# A minibinder against a Kwoniella methyltransferase

The binder covers a patch of helix and adjoining loops on peptide chain release factor N(5)-glutamine methyltransferase from Kwoniella, a surface that mixes hydrophobic and polar side chains. All structures and binding effects here are computed, and none has been tested experimentally.

Target sequence: MLGLRSSSSLTRISRIQRLRTPVSSRKYSTSQLDHVQTLLRNSELSEEDAINELRWITQEVREKAIRQISRGRMPEVEDDSIAEKVERRGKGEPIQYILGTTDFGPLTIQCRRPVLIPRPETAHLTQQLSSLILSSIPPLSSRDRPSAPLNILDLCSGTGCIGLLLAKLNPLSSVTGIDNSPVAVQLGMINARDSHLDDRVKFKYGNLFSTDPTSLLSSNGKYGMIISNPPYVPYSQYQALPASVKEYESPNALLGDGLDDKEGKGLKYYERIAEILPDLLFDQEELKVQGWKGVPRLALEIGRGQTGDAVDIVKSSKGGLIGKMEVWKDQFGVERMVVGWGK

Starting binder, 92 residues: YDERHRDLREALAYRLRNITDETDLALYLAFAAHVGAYDRDRTPENRRKLRRIAKRLRSLLDKESDAGSSESTREQKRRMKRAVRAILRALE

Structure prediction before any mutation:
């Protein structure tokens, strides 16, 4: 399935499309050709995209029907039809909401409007972070093994994809996901259950900007590590996003300065996280005592052009908890994550 | 109708798992959805819609060539044809 990349790098030139190009030598029914034409109303799709997505929609409808029939039920006419799904896609709805899932590393993650759709660069960087965590475990001796799970906070968890992937790839981790959207929290719980990770990954409602940041703690207290893909898009860049993003994914999950600040740089979440680090992270000596020396304390996804500001914010974080820092690039060479270790 | 429903579900599930023709698949899926609509609301309108789509599916099954089909595929189609005909009789 084609993942939707973040933002403006995927500009399509669909208006030049040759609508009267002869049908390829492959055999297509009249119904299939009508569906392809409906899909092509979405200017973001090529003819090849539309053909592939029709196949994916058809397969999803088939698989859902088989599951329902196996349970003694039959599909709904309106909600389960190929035509209904094709119409939604032609109007601009993201394919991941229509299919109901997307891949995220080895995981299949349920996607539900308006919760942010997991991005492939987020999966790439999360896997890199997971490898780093795994390499911090002594290779040969159980005597040197950590005495407790690595307690990880996933701030602005959305679908839960980051925390779930970390837990999937790092069996000695425990994750708390926090989001201020009840829909996102519920979806994260569903995804944890689907992935068989609900014993180690929990989701709860929380407001990052609450006056009492201890409300963000787990039942086990402070965390060893924080990861976040927060809203970070400035309003000026938000306006250039594809319609499929702006009209379907929550602006609260995208805008880094909130709905009302049209002049900011998208940095408010980074600033807030930096302000409350001492309330959320246990000290570095406790991390070392638990056997987790060498893991980073903070990993933040960042947007294009934010690297300098994000590094400065983390460097100046309250309590002086972060020392060494790295900036990681995604698979497309874009600076996408700031990673910080304790002092 | 109800007494034929299990045989219908089994025939449908078996056919849906194995069908490769996307146009035919869409007709089977539409049929299953109309069965569902009638199951949930037994109005004359829903019965008429179900009968209409069932007749389209029967016509497809009656006209299909078995040339080149495996014996498993032919048996699936015969089972499906019997199930559709039984449902049509039950809806008269």

The binder approaches with its first two helices and the loop between them. Each step mutates the reference, meaning the best binder so far, and is compared with it.

## Step 1: glycine in place of Ala13

Is predicted binding to the target diminished in the Gly13 variant?

Result: No, it is essentially undiminished. In the binder's first helix, alanine and glycine alike only graze target Ile69, so the lost methyl group seems to contribute little. The reference is unchanged.

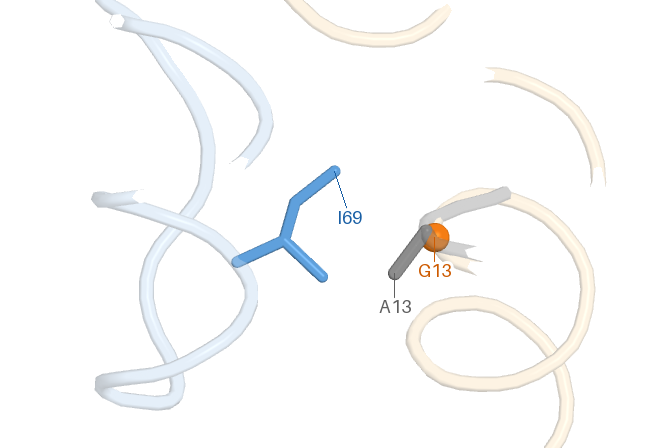
Glycine in place of Ala13 near target Ile69, with the old side chain gray, the new one orange and target residues blue. Each close-up shows one of several predicted models, with close polar atoms joined by dashes; the discussion ignores those that don't recur across predictions.

## Step 2: aspartate in place of Leu16, glutamine in place of Thr23

Which direction does the predicted affinity move with these mutations?

Result: Sharply downward. Leu16, in the first helix, rests against target Ile66 and makes a backbone hydrogen bond to target Arg62. Thr23, in the second, hydrogen-bonds to target Ser29. The variant cannot be placed reliably and is dropped. A charge beside isoleucine may be costly, but either mutation could be responsible.

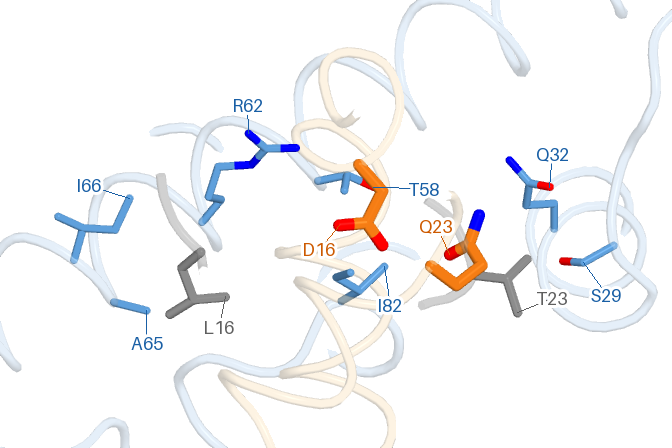
Aspartate in place of Leu16 and glutamine in place of Thr23, overlaid on the reference pose near target Ser29, Arg62 and Ile66.

## Step 3: glutamate in place of Leu16, isoleucine in place of Leu25

How is this variant predicted to fare against the target, compared with the reference?

Result: It fares far worse. Leu25, in the second helix, lies against target Thr58 and Arg62. Isoleucine changes its shape while glutamate puts a charge at position 16. No dependable binding arrangement emerges, the two effects cannot be separated, and both mutations are discarded.

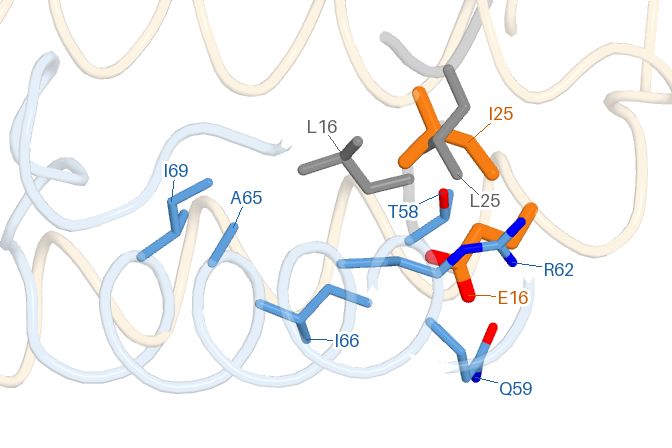
Glutamate in place of Leu16 and isoleucine in place of Leu25, overlaid on the reference pose near target Thr58, Arg62 and Ile66.

## Step 4: arginine in place of Leu16

Would arginine here be expected to disrupt binding?

Result: Yes, predicted binding is severely disrupted. This mutation alone leaves the binder without a reliable placement. Charges of both signs have now fared badly, suggesting that leucine's hydrophobic fit against target Ile66 matters. Leu16 stays.

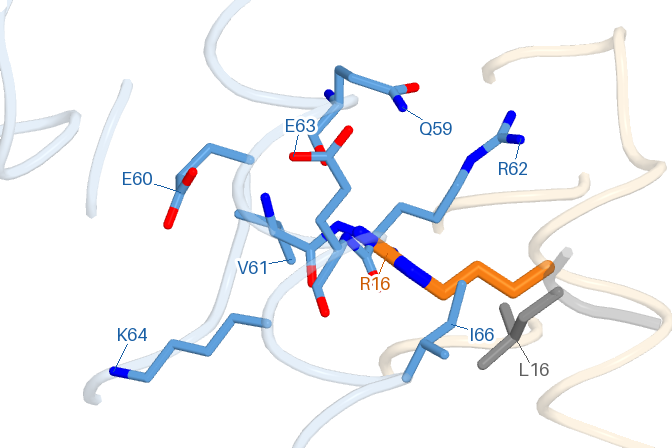
Arginine in place of Leu16, overlaid on the reference pose near target Arg62 and Ile66.

## Step 5: aspartate in place of Thr23

Is the modeled interaction likely to be reinforced by Asp23?

Result: Yes, likely reinforced. Threonine hydrogen-bonds only to target Ser29, whereas aspartate nestles against it and bonds to both Ser29 and Ser31. A carboxylate accepts hydrogen bonds well from serine hydroxyls, which plausibly explains the gain. Elsewhere, binder His34 gains contact with target Val77, and binder Arg40 loses its bond to the backbone of target Pro75. This variant becomes the reference.

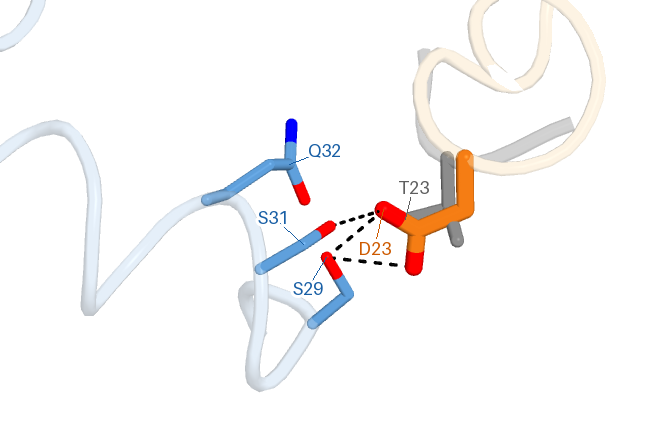
Aspartate in place of Thr23, with target Ser29, Ser31 and Gln32.

## Step 6: arginine in place of His34

Is predicted binding diminished in the Arg34 variant?

Result: Yes, diminished. His34, in the second helix, sits against target Val77, which arginine only brushes. Binder Ala33 also loses contact with target Pro75. A compact ring may suit this nonpolar loop surface better than a long, charged chain. His34 is kept.

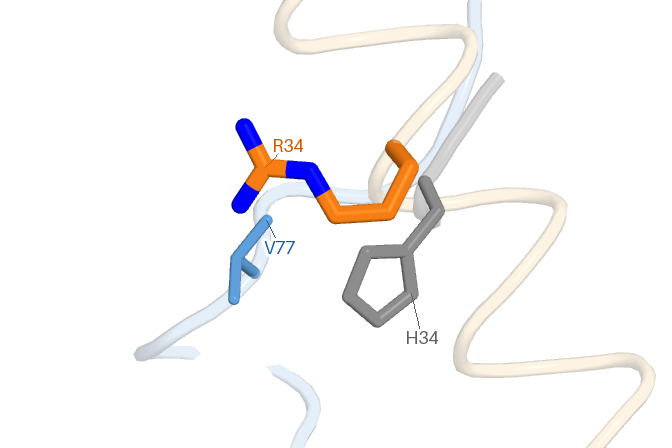
Arginine in place of His34, with target Val77.

## Step 7: glutamate in place of Arg9, phenylalanine in place of Leu12

Which direction does the computed affinity move with this pair?

Result: Steeply downward. In the first helix, Arg9 lies across target Ile69, Gly72 and Met74, and Leu12 also meets Met74. The variant has no trustworthy placement and is set aside. The shorter, oppositely charged glutamate, the bulkier phenylalanine, or both could be the cause.

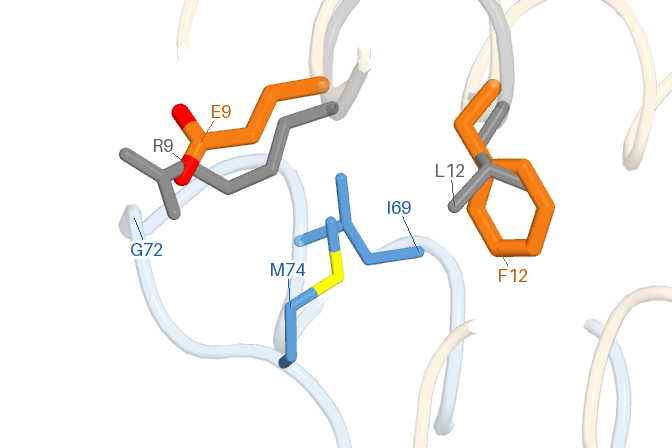
Glutamate in place of Arg9 and phenylalanine in place of Leu12, with target Ile69, Gly72 and Met74.

## Step 8: lysine in place of Arg9

How does the Lys9 variant fare in the predictions, compared with the reference?

Result: It fares worse. Lysine keeps the positive charge and the contacts with target Ile69, Gly72 and Met74, and adds a hydrogen bond to the Gly72 backbone. Binder Arg40 even regains its bond to target Pro75. These contacts do not explain the decline. Arg9 remains.

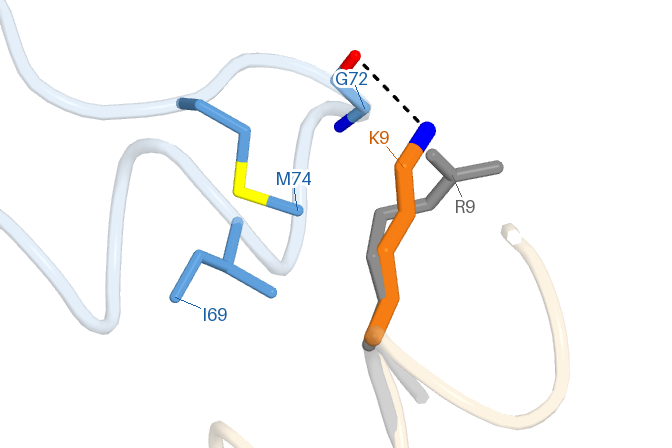
Lysine in place of Arg9, with target Ile69, Gly72 and Met74.

## Step 9: isoleucine in place of Arg17, arginine in place of Leu25

Would these mutations be expected to disrupt binding?

Result: Yes, modeled binding is badly disrupted. Arg17, in the first helix, leans on target Ile66, and Leu25 on target Arg62. In the variant the binder shifts: Ile17 has no stable contact, Arg25 only skims Ile66, and Leu16 loses its hold on both target residues. Repulsion between Arg25 and target Arg62 might contribute, but neither mutation is tested alone. Neither is kept.

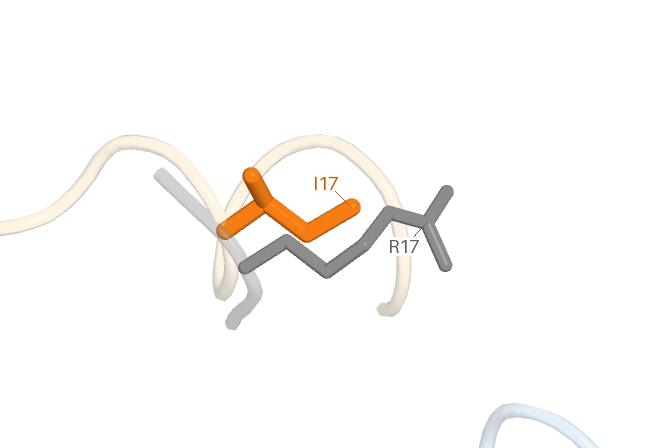
Isoleucine in place of Arg17, with the old binder overlaid on the new pose and no target residue close enough to draw.

## Step 10: phenylalanine in place of Leu16

Is the modeled interaction likely to be reinforced by Phe16?

Result: No, likely greatly undermined. Phenylalanine keeps the backbone bond to target Arg62 and extends contact from Ile66 to Ala65 and Ile69. However, binder Ala33 loses target Pro75, His34 loses target Val77, and Arg40 loses its salt bridge to target Glu76. The ring may unsettle the second helix, so hydrophobicity alone seems insufficient here. Leucine is retained.

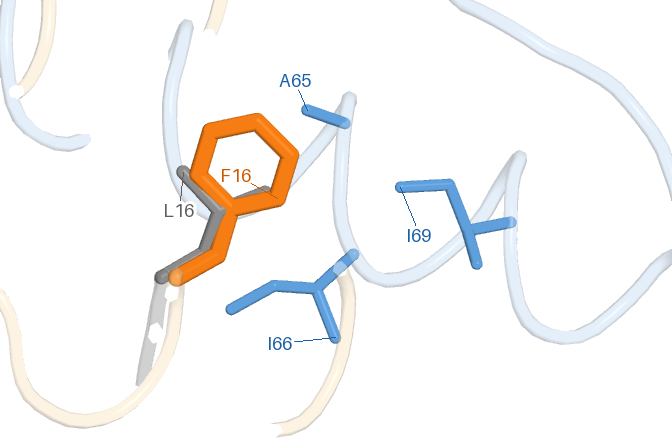
Phenylalanine in place of Leu16, with target Ala65, Ile66 and Ile69.

## Step 11: valine in place of Ala13, phenylalanine in place of Glu22

Is predicted binding diminished in this variant?

Result: No, it is enhanced. Valine settles against target Ile69, which alanine only grazed. In the second helix, Glu22 touches and hydrogen-bonds to target Gln32. Phenylalanine gives up that bond but contacts target Gln32, His35, Thr58 and Ile82, plausibly covering surface that glutamate left open. This step alone cannot divide the credit. Both mutations enter the reference.

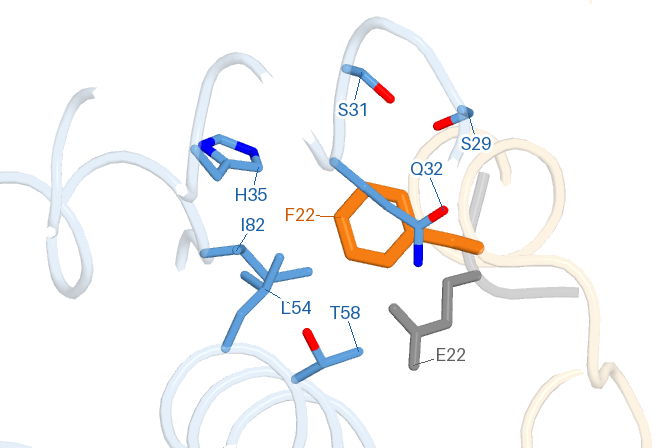
Phenylalanine in place of Glu22, with target residues including Gln32, His35, Thr58 and Ile82.

## Step 12: tryptophan in place of Phe22

Which direction does the predicted affinity move with Trp22?

Result: Nowhere much; it stays about level. Tryptophan meets the same target residues and adds a hydrogen bond to Thr58, while binder Asp23 loses its bond to target Ser31. These changes may offset each other, and the site appears to accept either ring. Phe22 stays.

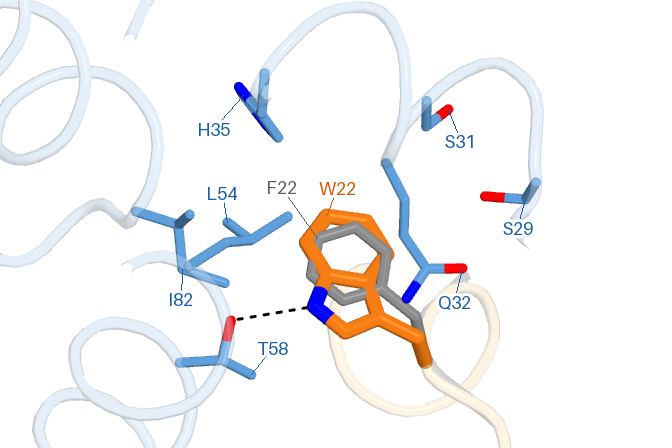
Tryptophan in place of Phe22, with target residues including Ser31, Gln32, His35, Thr58 and Ile82.

## Step 13: alanine in place of Val13

How is the Ala13 variant predicted to fare beside the reference?

Result: It fares about equally. Alanine trades valine's contact with target Ile69 for a light touch on Ile66 and Ile69. Since this reversal makes little difference, Phe22 probably accounts for the gain in step 11. The reference keeps Val13.

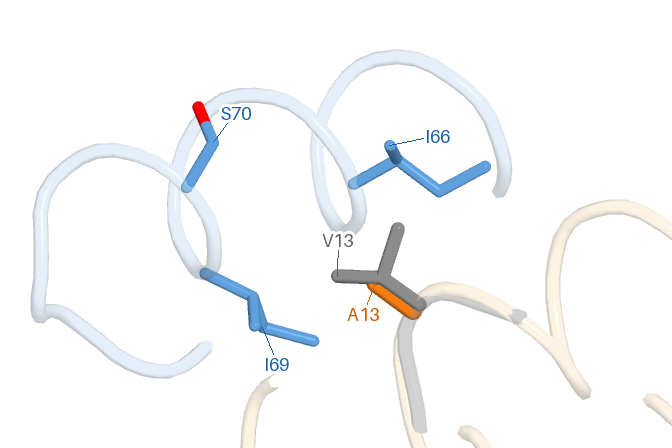
Alanine in place of Val13, with target Ile66, Ile69 and Ser70.

## Step 14: histidine in place of Phe22, methionine in place of Ala33

Would this pair be expected to disrupt binding?

Result: Yes, predicted binding weakens. The smaller, more polar histidine keeps only target Gln32 among phenylalanine's partners. Methionine, in the second helix, adds target Glu76 and Ser81 to alanine's Pro75 and Val77, but neighboring His34 loses Val77. Poorer coverage at position 22, crowding at 33, or both may be responsible. The pair is dropped.

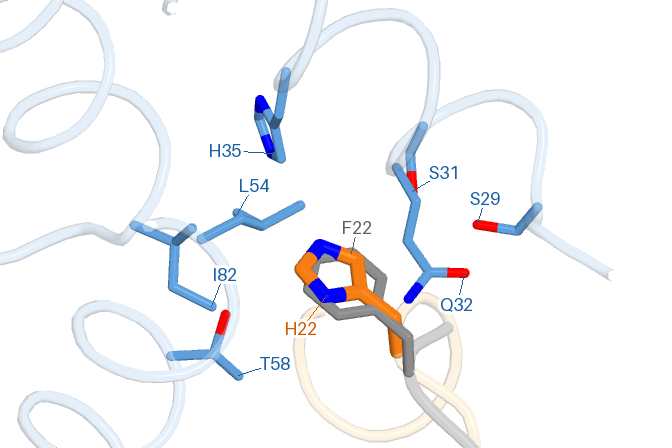
Histidine in place of Phe22, with target residues including Gln32, His35, Thr58 and Ile82.

## Step 15: tryptophan in place of Leu16, alanine in place of Val35

Is the modeled interaction likely to be reinforced by these mutations?

Result: No, likely undermined. Tryptophan keeps leucine's contacts and also reaches target Ala65, Ile69 and Pro75, but binder Leu12 loses Ile69. In the second helix, Val35 rests on target Met74, whereas alanine makes no lasting contact. The decline is milder than with Phe16, so bulk alone is an incomplete explanation, and the individual effects remain unresolved. Neither mutation is adopted.

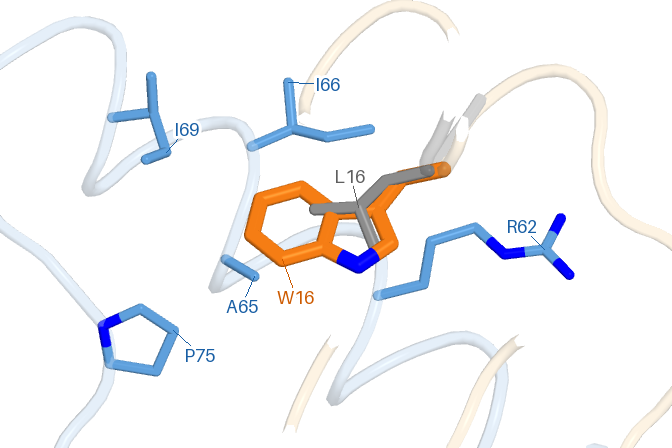
Tryptophan in place of Leu16, with target Arg62, Ala65, Ile66, Ile69 and Pro75.

## What this target wants from a binder

The best design comes from step 11 and carries Val13, Phe22 and Asp23. It is predicted to bind far better than the starting binder, with a confidently modeled interface.

Final binder: YDERHRDLREALVYRLRNITDFDDLALYLAFAAHVGAYDRDRTPENRRKLRRIAKRLRSLLDKESDAGSSESTREQKRRMKRAVRAILRALE

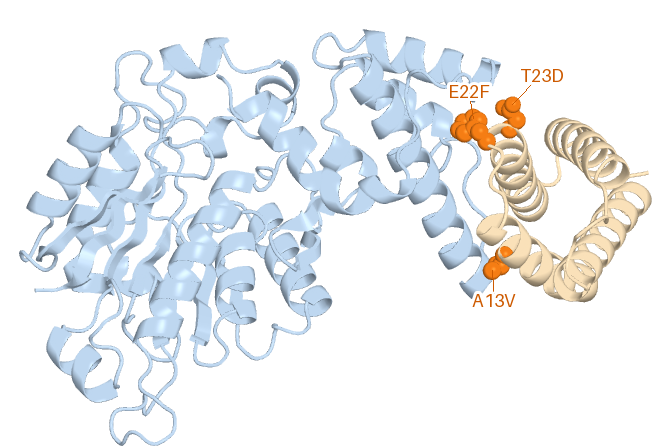
The final complex, with the target pale blue, the binder pale orange and side chains that differ from the start as orange spheres.

The predictions favor leucine at binder position 16, against target Ile66. Every replacement tried, charged or aromatic, belongs to a poorer design. They also favor phenylalanine or tryptophan at 22, covering target Gln32, His35, Thr58 and Ile82, and aspartate at 23, bonding to target Ser29 and Ser31.

Arginine is preferred over lysine at binder position 9, and histidine over arginine at 34. Position 13 tolerates glycine, alanine or valine. Binder Leu12, Arg17, Leu25, Ala33 and Val35 seem worth keeping, although each is changed only alongside another mutation.

Above all, the predictions favor avoiding charge at position 16 and avoiding larger side chains that gain local contacts while the binder loses its hold on the target loop from Met74 to Val77.